# Editing a minibinder against a Rikenellaceae pyrophosphokinase

How does a small protein grip a surface where greasy leucines and isoleucines lie among charged side chains and exposed backbone? Covering hydrocarbon is generally favorable, but polar groups that lose their water need new partners. This is the problem posed by a patch of helices and loops on the target, 2-amino-4-hydroxy-6-hydroxymethyldihydropteridine pyrophosphokinase from Rikenellaceae.

Target sequence: MLLLGGNLGDRAAVLAAARSRIAAAVGPLLLVSREYETEPWGAFADGEKRQPFMNQAVVAETDAAPEEVLDIIQQIERELGRPEHRPEYGAAGERIYRCRTIDIDILFYDSEIIDTERLKVPHPRFAERLFALEPAAEIRPGYVHPGLKISLKELFNSILLGDSQ

Starting minibinder, 81 residues: MVTVEDNANYRITTYRVRRDGRRYTLSIVRFINSDSPYGPVTLIIIHDADGKFVLAALFRGFSSSDPDDAFDEAMAAARRR

Structure prediction before any mutation:
């Protein structure tokens, strides 16, 4: 299971491009969540407003090993995160820079637990992040987290239960 | 009895807790190096004596490591719903 995230430019178009490249390079998408808009995490606005992230979870079928999947998604991030080749100019002739930012995380790989320098699976911060939990629990509610031994539905409800007023 | 499970990002401490003649298993998951702006992130998971899931509640800013406090706080959160 992979988590897609973007907060720059046309976020829906960036997510669609990422899904297309994952389907071509990793494997067919078996499940695709809705696109969720979330507030920026871990940053406080110092009088500055930030564009919300758009997040989506996907399940891909693949024969690629976990580290091969990591290499593929990192290449996709580099290619989609690059500035456009053709610079854009405004009406006054000023240069307009376009930058696409896409984050692709491995949330799960079957029921494996992987802890190497390059790769930690399940994603170590998954269970504390609503922006990951909500889309993941939508498409795999009954999937049991191999480290925490509870389902994704139970994890999602734990955030709502503990932090709700 | 206490058991401890660690990985790079969280520690799971498991306790046995008794209430009203019933036995439970309480797991306290402490997230290490969380980026939460509300302080420490703690997940509390409760199973019954048969290993069946009872409830889980995730708290930000809850820092107690006392299993009785954690059990009571999680049960109180469930009742507020």
């Amino acid at each position: 299971m992979l988590l897609l995230g973007g907060n720059l430019g046309d976020r829906a178009a960036v997510l669609a491009a990422a899904r297309s490249r994952i389907a071509a390079a990793v494997g067919p998408l078996l499940l695709v969540s809705r696109e969720y808009e979330t507030e920026p995490w871990g940053a406080f606005a110092d009088g500055e407003k930030r564009q919300p992230f758009m997040n989506q979870a996907v399940v891909a079928e693949t024969d690629a090993a976990p580290e091969e999947v990591l290499d593929i998604i990192q290449q996709i991030e580099r290619e989609l995160g690059r500035p456009e080749h053709r610079p854009e100019y405004g009406a006054a002739g000023e240069r307009i820079y376009r930058c696409r930012t896409i984050d692709i995380d491995i949330l799960f790989y079957d029921s494996e637990i992987i802890d190497t320098e390059r790769l930690k699976v399940p994603h170590p911060r998954f269970a504390e992040r609503l922006f990951a939990l909500e889309p993941a629990a939508e498409i795999r509610p009954g999937y049991v987290h191999p480290g925490l031994k509870i389902s994704l539905k139970e994890l999602f409800n734990s955030i709502l239960l503990g932090d709700s007023q | 009895m206490v058991t401890v499970e660690d990985n790079a990002n969280y520690r799971i401490t498991t306790y046995r807790v008794r209430r009203d003649g019933r036995r439970y298993t309480l797991s306290i998951v402490r997230f290490i190096n969380s980026d939460s702006p509300y302080g420490p992130v703690t997940l509390i998971i409760i199973h019954d004596a048969d290993g069946k899931f009872v409830l889980a509640a995730l708290f930000r800013g809850f820092s107690s490591s006392d299993p009785d406090d954690a059990f009571d706080e999680a049960m109180a959160a469930a009742r507020r719903r």

All structures and binding outcomes here are computed rather than measured. Each design is made from, and compared with, the best so far, called the baseline. Edits always name binder residues.

## L58Q

Is L58Q expected to enhance or reduce affinity?

Prediction: Expected to enhance it greatly. On strand 5, leucine rests against target E128, S158 and I159, with a backbone hydrogen bond to S158. Glutamine keeps the S158 and I159 contacts and adds hydrogen bonds to S158 and the target's A127 backbone, while its own backbone pairs with target D163 and S164. Binder R60 loses its bond to the target's E128 backbone. The amide probably satisfies polar groups that leucine can only cover. This design becomes the baseline.

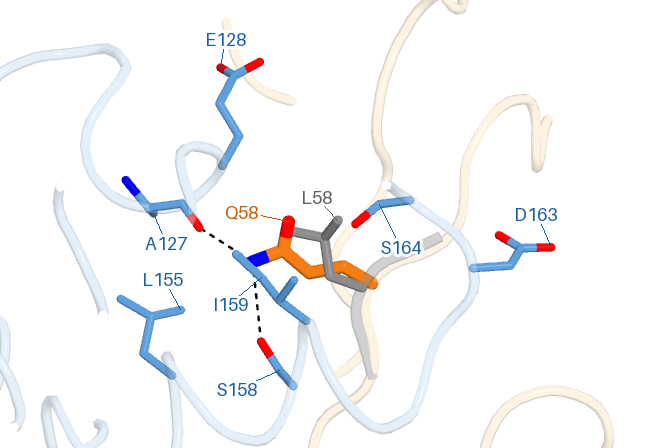
L58Q, with the old side chain gray, the new one orange, and target residues including A127, S158 and D163 blue. The close-ups each come from a single predicted structure, whose polar contacts are dashed; only those that persist from model to model count as bonds in the text.

## V29S/F53K/Q58R

Would V29S/F53K/Q58R bind better or worse than the baseline?

Prediction: Much worse. In the baseline, V29 on strand 3 covers target L148, loop residue F53 lies against target I150 and E154, and Q58 supplies hydrogen bonds. The variant has no reliable placement, so its contacts are unknown. Lost hydrophobic cover and the lost amide are both plausible causes.

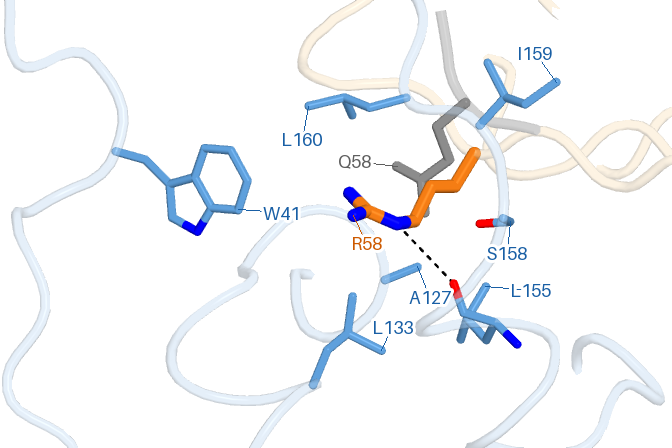
Q58R with target residues including A127, S158 and I159.

## A8S/H47R/A78V

Should I expect A8S/H47R/A78V to boost binding?

Prediction: Yes, a boost is likely. The original residues only graze the target. Now loop residue S8 hydrogen-bonds to target D115 and K120, R47 on strand 4 bonds to the target's K149 backbone, and helix residue V78 joins its neighbor A77 against target L161. Added hydrogen bonding and hydrophobic bulk may both help, though no edit is isolated here. All three carry forward.

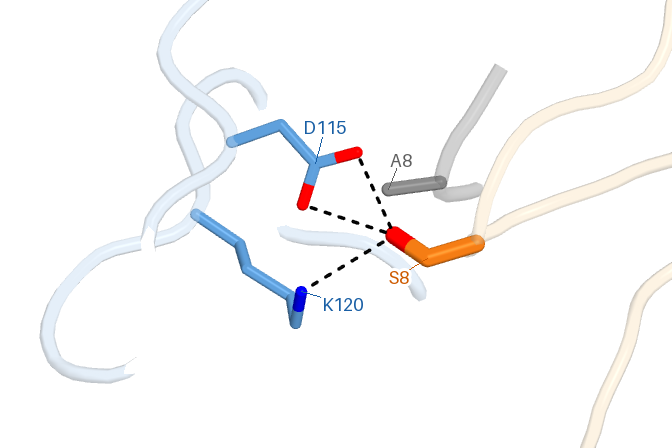
A8S with target D115 and K120.

## F53M/F59Y

How would F53M/F59Y change engagement with the target?

Prediction: It weakens engagement. Methionine retains the phenylalanine's contacts with target I150 and E154. On strand 5, Y59 still meets target G162 but no longer D163, and binder A77 and V78 come away from target L161. These losses may explain the decline, but blame cannot be divided between the edits.

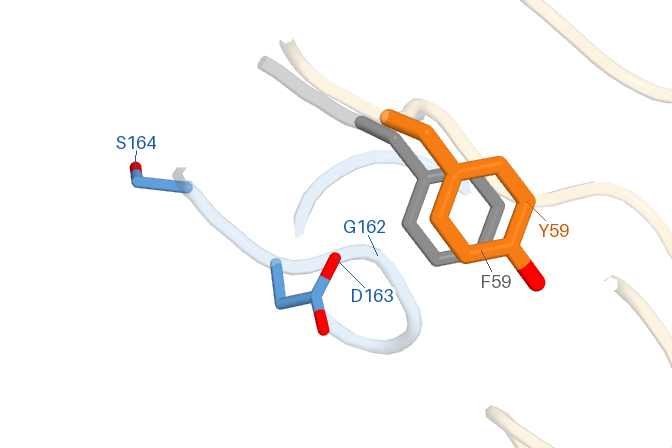
F59Y with target G162, D163 and S164.

## D35K/A56M

Quick check on D35K/A56M: gain, loss, or wash?

Prediction: A large loss. Loop residue D35 forms salt bridges with target R125 and R129, while A56 on strand 5 brushes target S158 and L161. No dependable complex emerges for the variant. Lysine would plausibly repel the arginines, and methionine might crowd the interface.

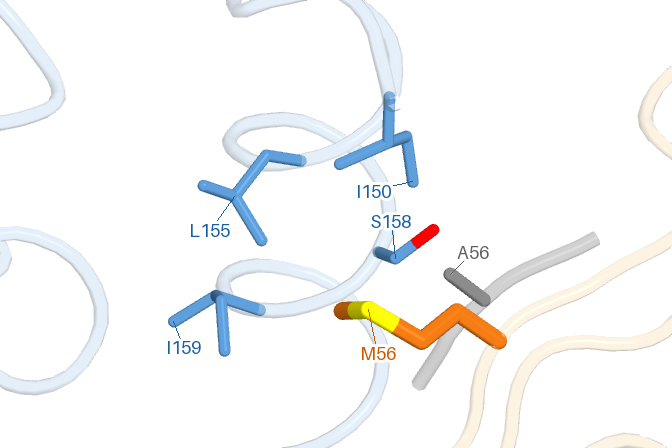
A56M with target I150, L155, S158 and I159.

## N9Y/A57Q/Q58K

Is N9Y/A57Q/Q58K expected to raise or lower affinity?

Prediction: Expected to lower it sharply. Loop position 9 keeps target P124 and adds K120, and position 57 on strand 5 stays against target L161. K58 still bonds to the target's A127 and S158 backbones, but loses glutamine's additional S158 bond and the pairing with D163 and S164. Binder S8 also loses its hydrogen bonds. The thinner polar network is a likely cause.

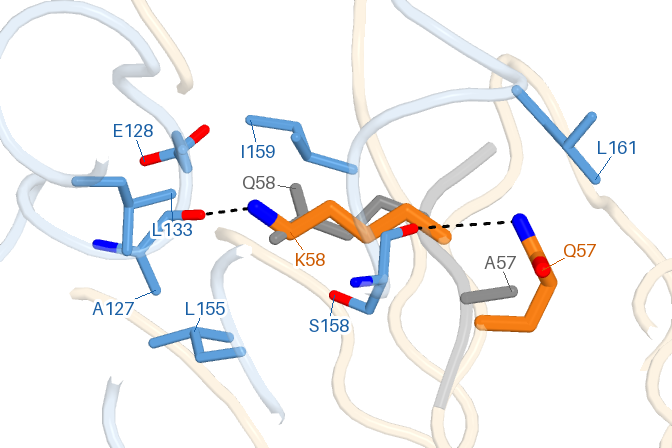
Q58K and A57Q with target residues including A127, S158 and L161.

## A56S/Q58M

Would A56S/Q58M bind better or worse than the baseline?

Prediction: Far worse. Serine turns a glancing contact with target S158 into a hydrogen bond. Methionine still lies against target S158 and I159, but lacks glutamine's side-chain hydrogen bonds and its backbone pairing with D163 and S164. Since methionine and glutamine are similar in size, filling this space seems insufficient, although A56S may share the blame.

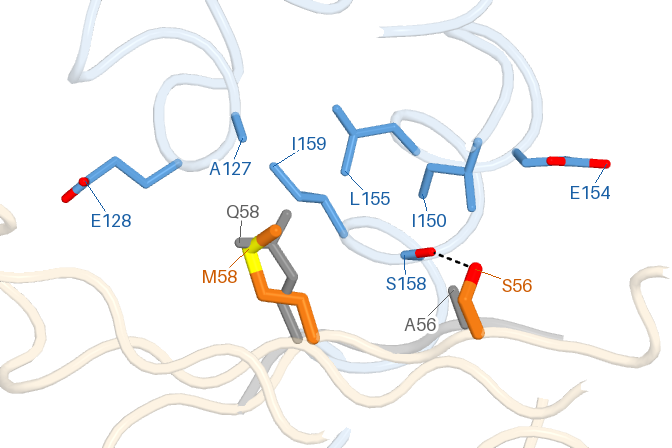
Q58M and A56S with target residues including A127, S158 and I159.

## I12G/R47M

Should I expect I12G/R47M to boost binding?

Prediction: No, expect a steep decline. I12 on strand 2 only skims target G147 and L148, while R47 bonds to the target's K149 backbone. The variant's position is uncertain. Methionine's side chain cannot donate that bond, and flexible glycine may destabilize the binder's sheet.

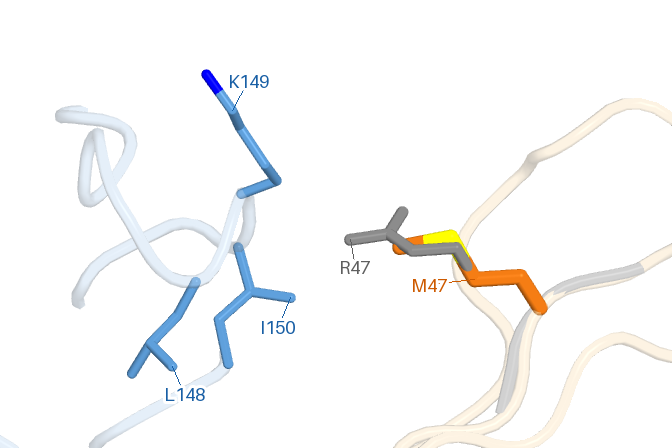
R47M, laid onto the earlier design's pose, with target L148, K149 and I150.

## L43Y/A77I/V78L

How would L43Y/A77I/V78L change engagement?

Prediction: It weakens engagement greatly. L43 on strand 4 lightly contacts target L148, L155 and S158, and the binder's A77 and V78 meet target L161. With all three enlarged, no trustworthy binding arrangement appears. Overcrowding is a reasonable guess, since light contact need not mean spare room.

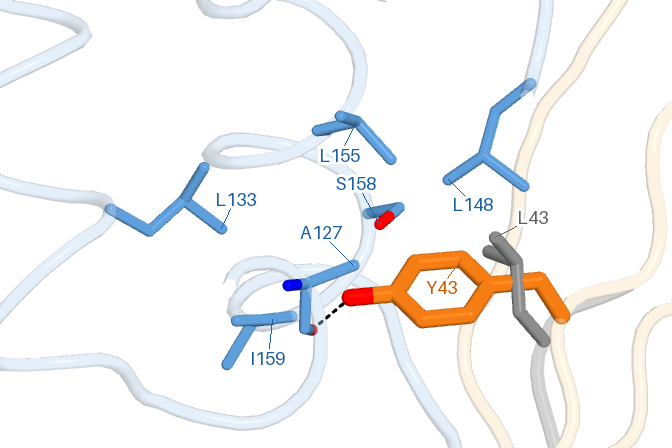
L43Y with target residues including L148, L155 and S158.

## I12M/M75L

Is I12M/M75L a gain, a loss, or a wash?

Prediction: A gain. Position 12 goes from grazing target G147 and L148 to grazing only G147, and helix position 75 has no stable target contact either way. Binder Y10 gains a hydrogen bond to the target's G147 backbone, while S8 loses its bond to target K120. These contacts explain little, and internal repacking may contribute. Both edits join the baseline.

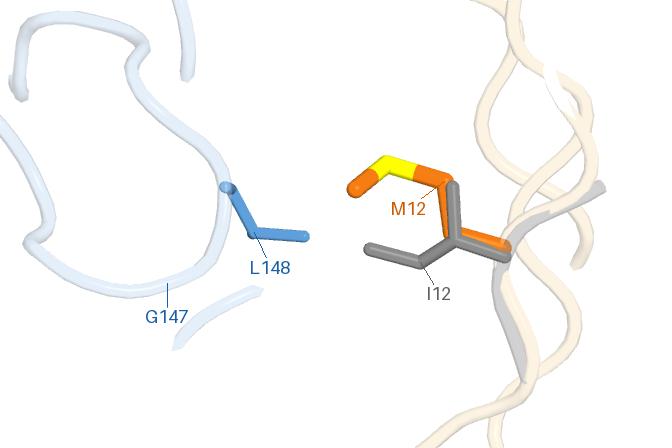
I12M with target G147 and L148.

## Y10E/F53M/F59W

Is Y10E/F53M/F59W expected to enhance or reduce affinity?

Prediction: Expected to reduce it greatly. Y10 on strand 2 covers target G147 and L148 and bonds to the G147 backbone. Binder F53 meets target I150 and E154, and binder F59 meets target G162 and D163. The variant cannot be placed reliably. A charge beside the target's leucine may be costly, as may reshaping the other aromatic contacts.

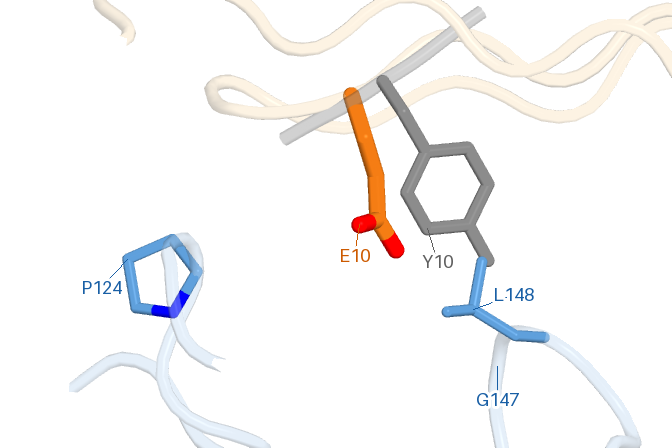
Y10E with target P124, G147 and L148.

## V17I

Would V17I bind better or worse than the baseline?

Prediction: Neither; about the same. This strand 2 position makes no lasting target contact as valine or isoleucine, and both branched residues generally suit a strand. The edit is not kept.

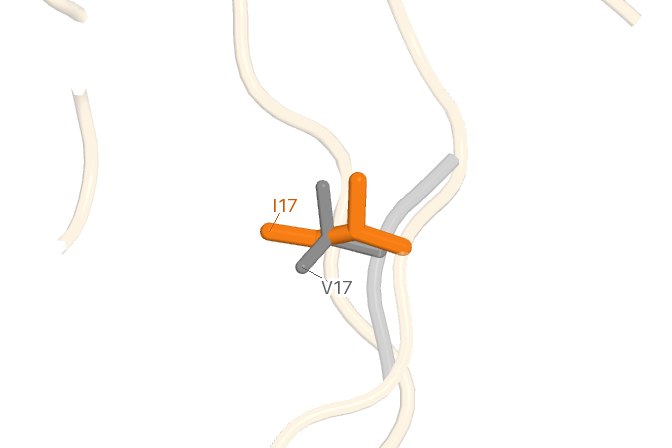
V17I, with no target residue close enough to draw.

## F31L/V78A

Should I expect F31L/V78A to boost binding?

Prediction: No, expect a decline. On strand 3, leucine preserves phenylalanine's contacts with target A127 and E128, while alanine at 78 scarcely reaches target L161. This fits a benefit from valine covering that leucine, though losing the ring at 31 could also matter.

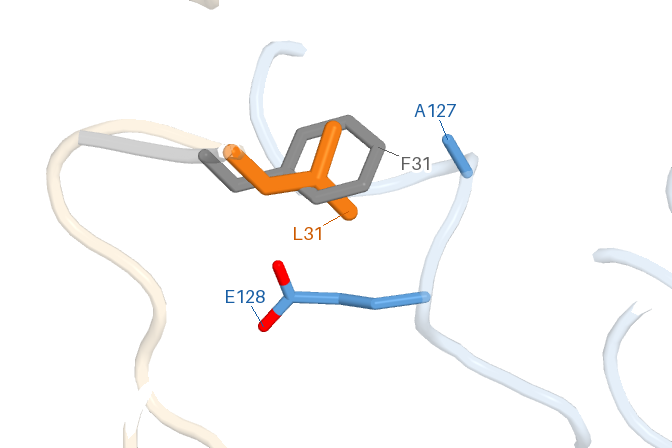
F31L with target A127 and E128.

## I44V

How would I44V change engagement?

Prediction: It weakens engagement. Neither residue at this strand 4 position consistently touches the target, and binder S8 even regains its bond to target K120. The contacts do not explain the result; the smaller side chain may support the fold less well.

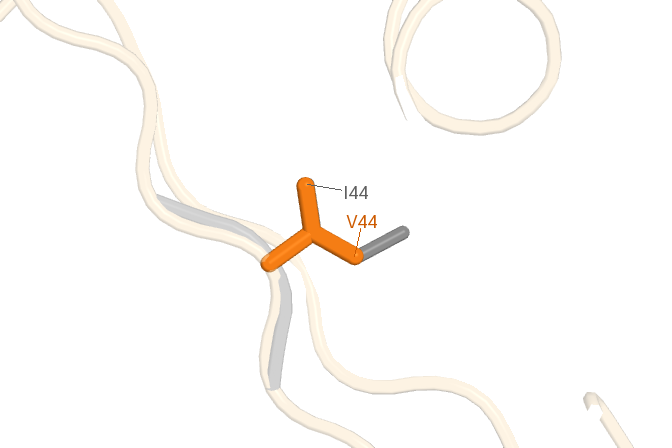
I44V, with no target residue near enough to show.

## L43V

Quick check on L43V: gain, loss, or wash?

Prediction: A large loss. Leucine brushes target L148, L155 and S158, whereas the shorter valine reaches only S158. Elsewhere, binder Q58 loses a hydrogen bond to target S158, F31 leaves target E128, and A57 leaves target L161. Leucine apparently helps seat the surrounding interface despite its own faint contacts.

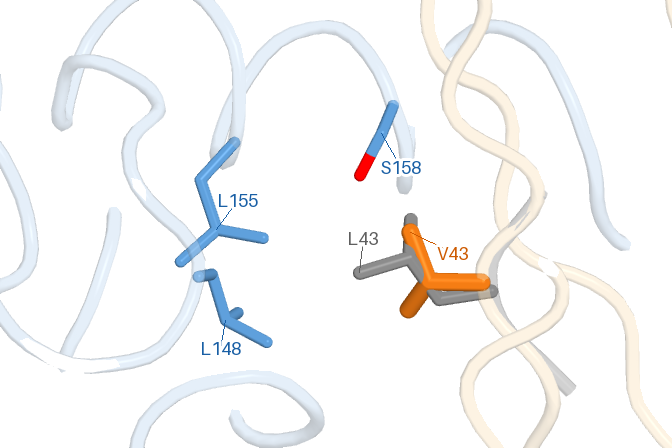
L43V with target L148, L155 and S158.

## V41K/L43D/F53Y

Is V41K/L43D/F53Y expected to raise or lower affinity?

Prediction: Expected to lower it sharply. On strand 4, V41 grazes target E128 and L43 sits near target L148 and L155, while loop residue F53 covers target I150 and E154. No convincing bound structure results for the variant. Aspartate among leucines is a plausible culprit, but the other edits cannot be cleared.

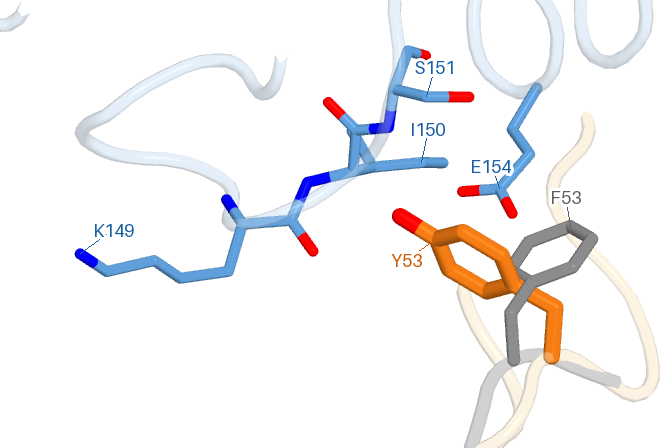
F53Y, laid onto the earlier design's pose, with target K149, I150, S151 and E154.

## D20G/Y38E

Would D20G/Y38E bind better or worse than the baseline?

Prediction: About the same. Both loop positions lack persistent target contacts before and after, which may explain their tolerance. Binder R60 loses a hydrogen bond to the target's D163 backbone without evident cost. The baseline stays.

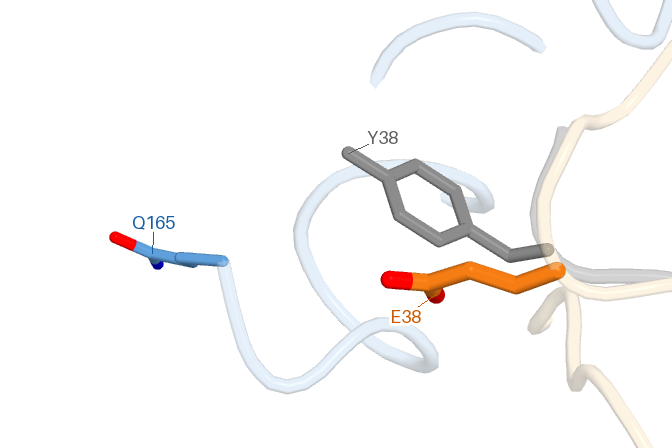
Y38E with target Q165.

## The resulting design

The best design overall carries A8S/I12M/H47R/L58Q/M75L/A78V. Its interface is modelled with confidence, and it is predicted to bind far better than the start.

Final sequence: MVTVEDNSNYRMTTYRVRRDGRRYTLSIVRFINSDSPYGPVTLIIIRDADGKFVLAAQFRGFSSSDPDDAFDEALAAVRRR

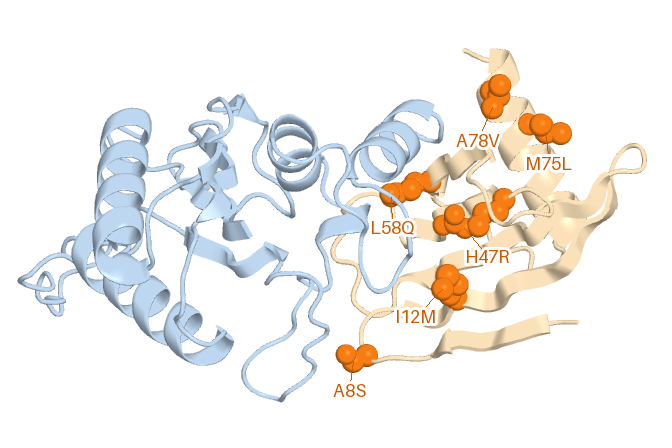
The whole final complex, with the target pale blue, the binder pale orange, and side chains that differ from the start as orange spheres.

## What does this target want from a binder?

The predictions most clearly favor glutamine at binder position 58, where a neutral amide can bond to target A127 and S158 while strand 5 pairs with the target's backbone.

Around it, they favor hydrophobic cover: Y10 and V29 on target L148, I45 and F53 on target I150, and A57, A77 and V78 on target L161. The best design also keeps the rings of F31 by target A127 and F59 by target G162. Its polar partners include a small hydroxyl at 8 for target D115, an acid at 35 for target R125 and R129, and arginine at 47 for the target's K149 backbone. These preferences rest on contacts and grouped edits, so each is less certain.

Single edits favor keeping binder L43 and I44 over the smaller valine, despite little or no direct contact. More tentatively, the predictions argue against replacing Q58 with methionine or a basic residue, putting positive charge at 35, placing charges against the target's hydrophobic patches, introducing glycine at 12, or enlarging positions 43, 77 and 78 together.